# Side-chain swaps in a nanobody against Hafnia type-1A pilin

Target, type-1A pilin from Hafnia: MSLNKSVLCLALSLAAFSQCSMAKDGTINFTGSIVESPCVVSRDTQYQDVNLGEVQSSTFVQAKDTSAFKDFNIDLEECNTTTLKNANVTFRGTSDDIDTDLLAVGGEAGAAKGVGIEITDQSGAIVSMNKASSDMSLVNGQNILYFKARYKATKVPVVSGHANAQADFQIAYK

Starting binder, a nanobody (VHH): QVQLVESGGGLVQAGGSLRLSCAASGSISSLPGIGWYRQAPGKQRELVAAILSSGRTIYADSVKGRFTLSRDNAKNTVYLQMNSLKPEDTAVYYCNVPQYLEYWGQGTQVTVSS

The site combined strands and loops of the target. On the strands, target I144 and Y146 offered a largely hydrophobic surface near the polar D71, N73 and D75, while the target's loops contributed D121, Q122 and the stretch from M136 to Q142. The starting binder met the polar strand residues with CDR2, reached target Q122 with CDR1 and CDR3, and paired its CDR3 backbone with that of target S137. In its framework, Y37 and W104 rested on target V139, and L47 on target Q142 and I144.

All structures and outcomes here were computed, and none was tested experimentally. Each step modified the parent, meaning the best design up to that point. Residues are numbered sequentially along each chain rather than by an antibody scheme, and belong to the binder unless marked as the target's.

Step 1. L52A/I58R/P98D replaced three nonpolar residues around target I144. I58 in CDR2 and P98 in CDR3 had rested against it, while L52 in CDR2 had grazed it and target N73. The combination was a loss for predicted binding, and the parent was kept. The variant could not be placed reliably on the target. Introducing charges around a hydrophobic side chain was a plausible cause, although no swap could be blamed individually.

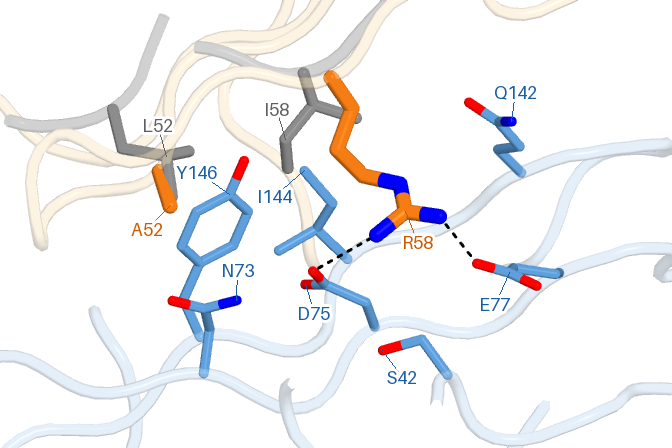
I58R and L52A near target N73, I144 and Y146, with old side chains in gray, new ones in orange and target residues in blue. Dashes in these pictures mark polar contacts in a single prediction; a bond that most other predictions lack is treated as absent in the text.

Step 2. L101M changed a CDR3 leucine that had only brushed target S137, V139 and N143. With this swap present, the binder's hold was predicted to tighten, and the variant became the parent. M101 lay along target S137, L138 and V139 and made a backbone hydrogen bond to S137. Backbone bonds also appeared from G33 to target Q122 and from Q99 to target S137, while P32 lost its packing with target Y146. The flexible, unbranched methionine may have helped CDR3 settle against the loop.

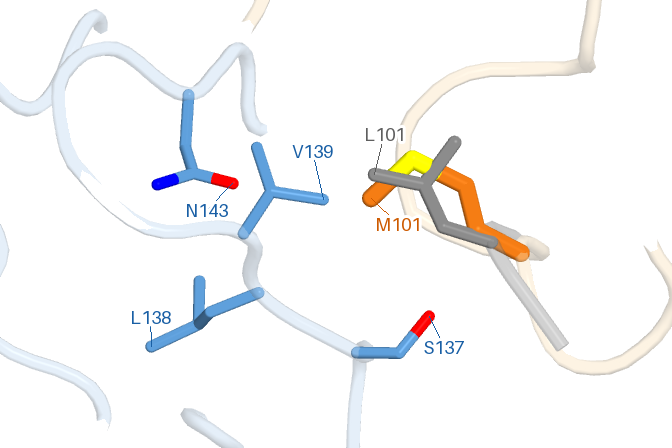
L101M beside target S137, L138, V139 and N143.

Step 3. G33N/P98F/Y100K altered the residues surrounding target Q122. G33 in CDR1 and P98 had bonded to it through their backbones, and Y100 in CDR3 had leaned on it while hydrogen bonding to target D121. If these swaps were made, binding would be expected to suffer badly, so they were dropped. No dependable bound structure emerged. Added bulk at 33 and 98 or loss of the ring at 100 could each have disturbed the fit.

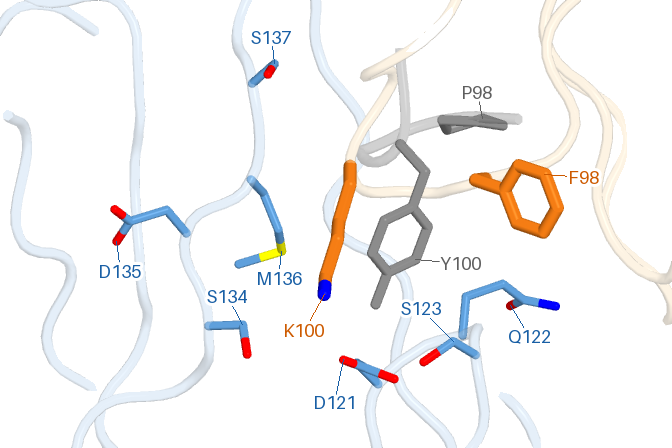
Y100K and P98F near target D121, Q122 and M136.

Step 4. S53G/Y59W changed two CDR2 residues. S53 had hydrogen bonded to target D71 and Y146, whereas Y59 had made only slight contact with target Q142. The predicted effect was much weaker binding, and the parent stood. The binder's position became uncertain, so the contacts could not distinguish a cost of the larger tryptophan from a cost of removing the serine in this parent.

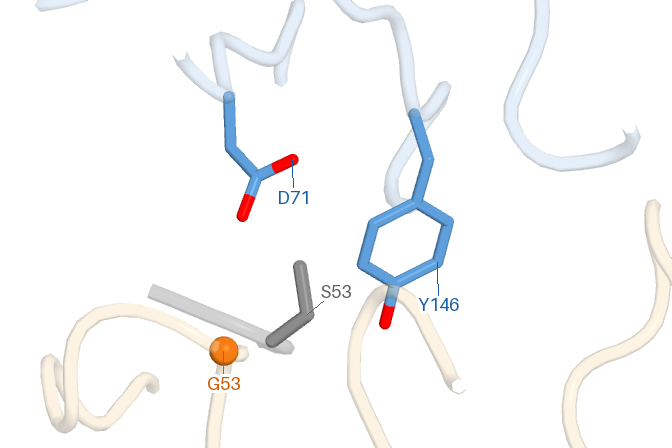
S53G beside target D71 and Y146.

Step 5. G33Y put an aromatic side chain on the CDR1 glycine whose backbone had bonded to target Q122. The swap was a heavy loss for modelled binding and was discarded. No convincing complex was obtained. Because glycine lets a backbone approach its partner closely, the likeliest reading was that a ring had no room here.

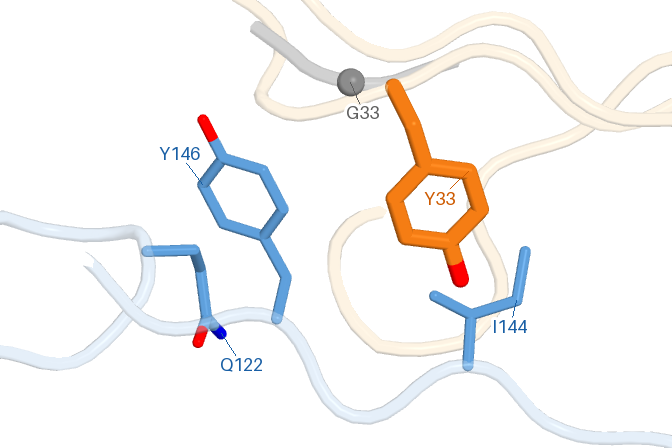
G33Y near target Q122, I144 and Y146.

Step 6. P32N/Q99G/E102I spanned CDR1 and CDR3. Q99 had lain against target M136 and Y146 and hydrogen bonded to target S137 and the Y146 backbone. P32 had skimmed target Q122, and E102 target S137. With all three swaps present, the hold was predicted to loosen sharply, and the parent was retained. The variant had no well-defined binding position, leaving the responsible swap unidentified.

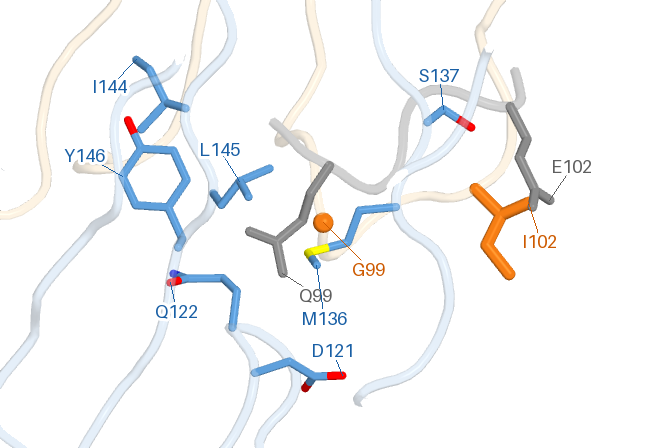
Q99G and E102I near target M136, S137 and Y146.

Step 7. I58T placed a smaller, more polar residue where the CDR2 isoleucine had pressed against target I144. This change would be expected to compromise binding severely, and it was rejected. Although no reliable structure resulted, the isolated swap suggested that the hydrophobic contact mattered. Threonine keeps the branching of isoleucine but offers less nonpolar surface, and the result with arginine in step 1 was consistent with that reading.

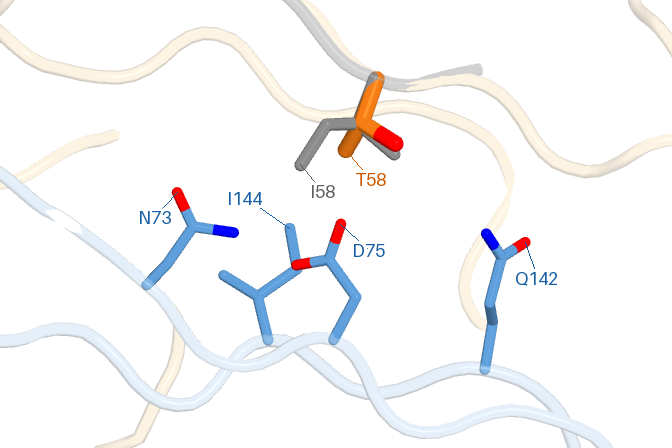
I58T near target N73, D75, Q142 and I144.

Step 8. P32L/Q99G/M101L replaced the proline at the edge of target Q122, removed the glutamine side chain from target M136 and Y146, and reverted the methionine lying along target S137 to V139. The predicted effect was stronger binding, and all three swaps entered the parent. L32 still only grazed target Q122. G99 kept the backbone pairing with target S137, and L101 bonded to that serine while resting on it and target L138. R56 lost its salt bridge to target D75. These contacts did not explain the gain, but the result showed that Q99G, also part of step 6, could be accommodated.

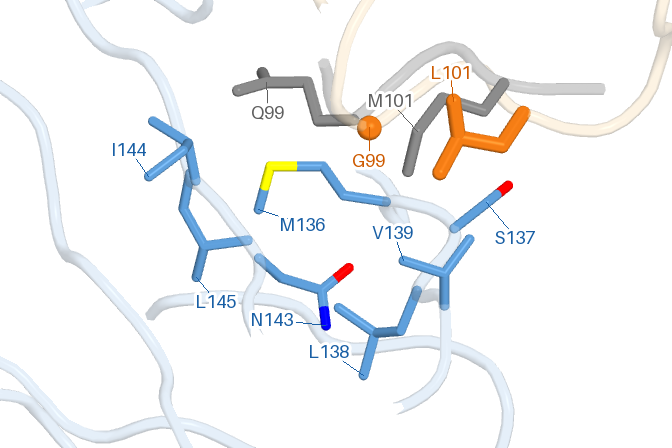
Q99G and M101L beside target M136, S137, L138 and V139.

Step 9. L32S/Y100F changed the leucine lightly touching target Q122 and the tyrosine hydrogen bonded to target D121. The pair was a loss for predicted binding and was not kept. S32 sat against target Q122 and Y146, F100 against target Q122 and S123, and R56 regained its salt bridge. However, G33 lost its backbone bond to target Q122, and L101 lost its bond to target S137 and its packing with L138. Those losses may have outweighed the gains, though this step did not separate the swaps.

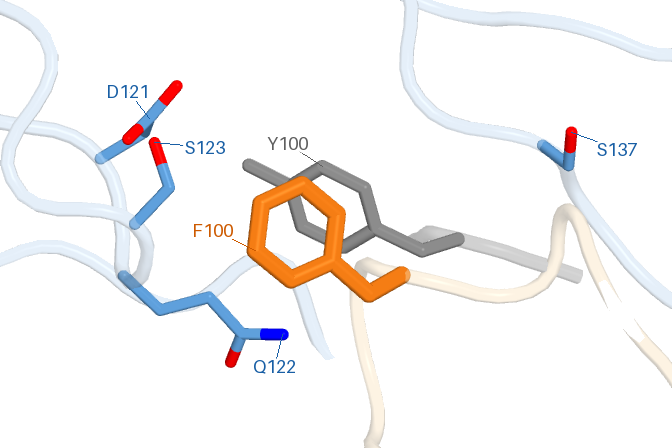
Y100F beside target D121, Q122 and S123.

Step 10. L32T/L101I introduced two side chains that branch next to the backbone. L32 had been in marginal contact with target Q122, while L101 had bonded to target S137 and covered it and L138. With this pair present, the computed hold loosened greatly, and the parent remained. T32 hydrogen bonded to target Q122 and contacted target Y146 and K148 as well. I101 kept the backbone bond but lost the packing. Either a polar residue at 32 or a poorer shape at 101 could have been responsible.

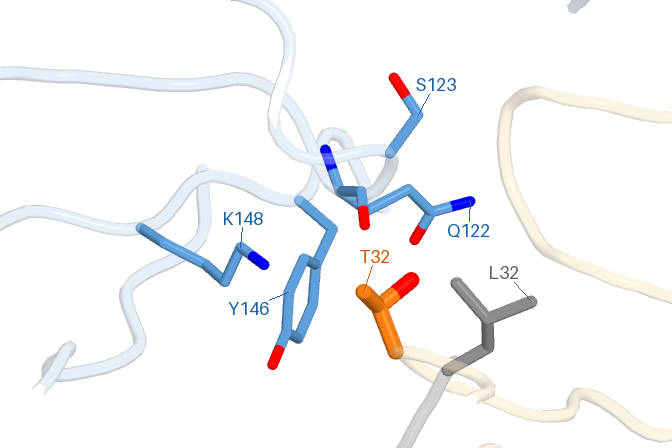
L32T near target Q122, Y146 and K148.

Step 11. G99D/L101G changed the CDR3 residues whose backbones had bonded to target S137, with L101 also resting on target L138. If both swaps were made, binding would be expected to deteriorate greatly, and neither was adopted. The bound arrangement was unresolved. Aspartate may have been costly to bury near target M136 and Y146, while glycine at 101 left no side chain to cover the loop.

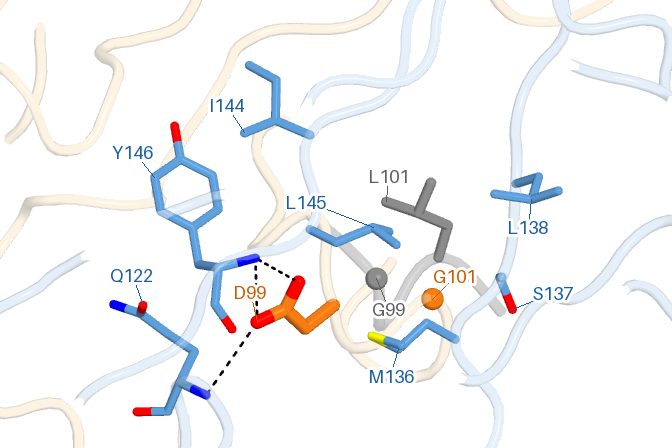
G99D and L101G near target M136, S137, L138 and Y146.

Step 12. R56H replaced the CDR2 arginine that had hydrogen bonded to target N73. Predicted binding became neither appreciably stronger nor weaker, so the parent kept arginine. H56 made only glancing contact with target N73, which suggested that the hydrogen bond had contributed little, as is common where water can substitute for a polar partner.

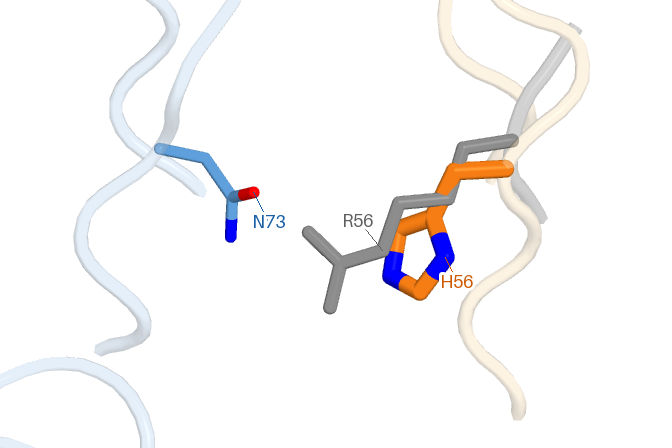
R56H beside target N73.

Step 13. G99E added an acidic side chain to the glycine paired with the backbone of target S137. It was a major loss for predicted binding and was set aside. No trustworthy placement was found. Since the similarly sized glutamine had fitted here earlier, charge was a likelier cause than bulk alone. A carboxylate would be poorly solvated beside target M136 and Y146 and might be repelled by target D121, in keeping with step 11.

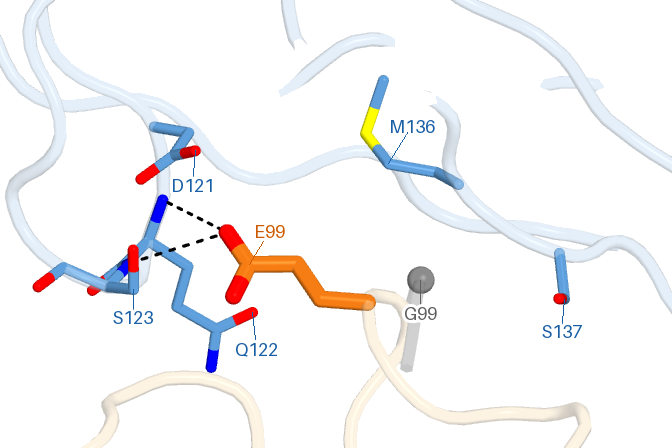
G99E near target D121, Q122, M136 and S137.

Step 14. S53G/Y100F removed two hydroxyl groups. In this parent S53 had only skirted target D71 and K148, while Y100 had hydrogen bonded to target D121. With both swaps present, the hold was predicted to tighten, and both were carried forward. G53 made backbone hydrogen bonds to target D71 and Y146, and F100 lay against target Q122 and S123. L31 gained a backbone bond to target Y146 and L52 settled on target N73, although Q44 lost a bond to target N140. Glycine may have let CDR2 approach more closely, but the credit could not be divided. Each swap had earlier appeared in a losing pair, which cast suspicion on their former partners, Y59W and L32S.

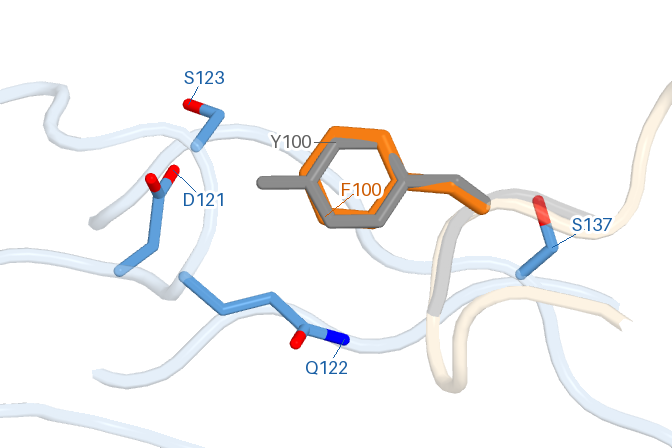
Y100F with target D121, Q122, S123 and S137.

Step 15. L32S alone replaced the CDR1 leucine on the fringe of target Q122. The swap would be expected to impair binding severely, and leucine stayed. S32 again nestled against target Q122 and Y146, while L52 lost its packing with target N73. As in steps 9 and 10, a small polar residue here made closer contact in a design that fared worse. Leucine may have supported the binder's own loop conformation, a role that target contacts would not reveal.

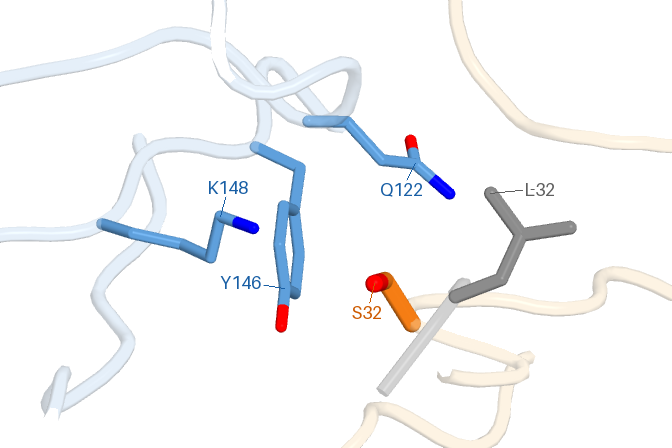
L32S near target Q122, Y146 and K148.

Step 16. S30Q/P98S/L101R changed a CDR1 serine with no persistent target contact, the proline whose backbone had bonded to target Q122, and the leucine held against target S137. The computed effect was far weaker binding, and the parent was unchanged. The variant adopted no clear position on the target. Loss of proline's rigidity or a charge at 101 might have unsettled CDR3, but neither was tested alone.

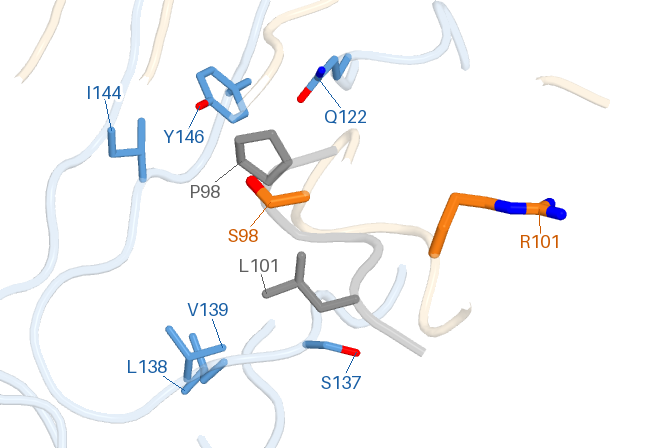
P98S and L101R near target Q122, S137, L138 and Y146.

Step 17. L52D put an acid in place of the CDR2 leucine that had rested on target N73 and Y146. The swap was a win for predicted binding and joined the parent. D52 lay against target Y146 and D71, close to the latter's like charge. A50 and P98 gained packing with target Y146, while L31 and G53 lost their backbone bonds to it and S54 lost a hydrogen bond to target D71. The shorter side chain may have let the binder close around the tyrosine ring, but the contacts did not explain why the neighbouring negative charges were tolerated.

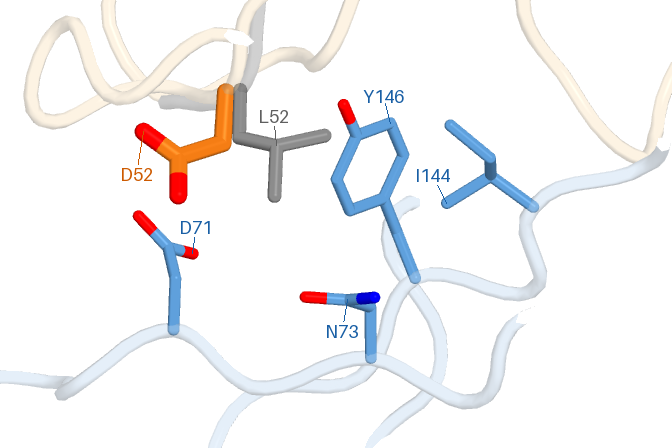
L52D beside target D71, N73, I144 and Y146.

Step 18. S54G/G99Q changed the CDR2 serine whose backbone had bonded to target D71 and the glycine paired with target S137. With these swaps present, the hold was predicted to loosen, and the parent was kept. Q99 preserved the pairing, hydrogen bonded to target Q122 and the Y146 backbone, and filled the space by target M136, L145 and Y146. G54 scarcely reached target D71, and packing was lost between A50 and target Y146, D52 and target D71, and V97 and target Q122. Glutamine may have gained its contacts at its neighbours' expense, or the extra glycine may have loosened CDR2.

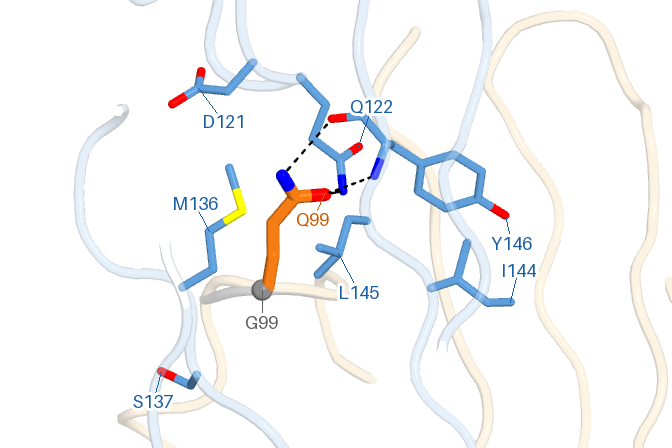
G99Q near target Q122, M136, S137, L145 and Y146.

The best design overall came from step 17. It carried P32L/L52D/S53G/Q99G/Y100F and was predicted to bind far better than the starting nanobody, with a confidently modelled interface.

Final sequence: QVQLVESGGGLVQAGGSLRLSCAASGSISSLLGIGWYRQAPGKQRELVAAIDGSGRTIYADSVKGRFTLSRDNAKNTVYLQMNSLKPEDTAVYYCNVPGFLEYWGQGTQVTVSS

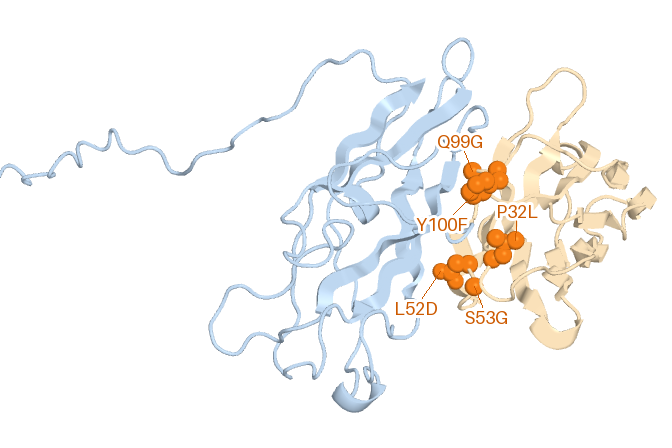
The whole final complex, with the target in pale blue, the binder in pale orange and side chains that differ from the start as orange spheres.

For this target, the predictions favored backbone hydrogen bonds surrounded by nonpolar packing. G33 and P98 bonded to target Q122, and G99 and L101 to target S137. Around these bonds, the preferred residues were leucine at 32, glycine at 33, proline at 98, an aromatic ring at 100, and leucine or methionine at 101. Position 99 accepted glycine or glutamine, with glycine in the better designs. Target I144 was best met by a hydrophobic isoleucine at 58, while the area around target D71 and Y146 suited a short aspartate at 52 beside glycine at 53. Framework residues Y37, L47 and W104 covered target V139 and I144 but were never varied.

The predictions disfavored bulk at 33, acids at 99, and small polar residues at 32 or 58. Replacing P98, or placing glycine, isoleucine or arginine at 101, also accompanied weaker predicted binding, though only in combined swaps. Additional side-chain contacts were a poor guide by themselves, and the favored designs kept the backbone bonds to target Q122 and S137 together with the hydrophobic cover over target I144.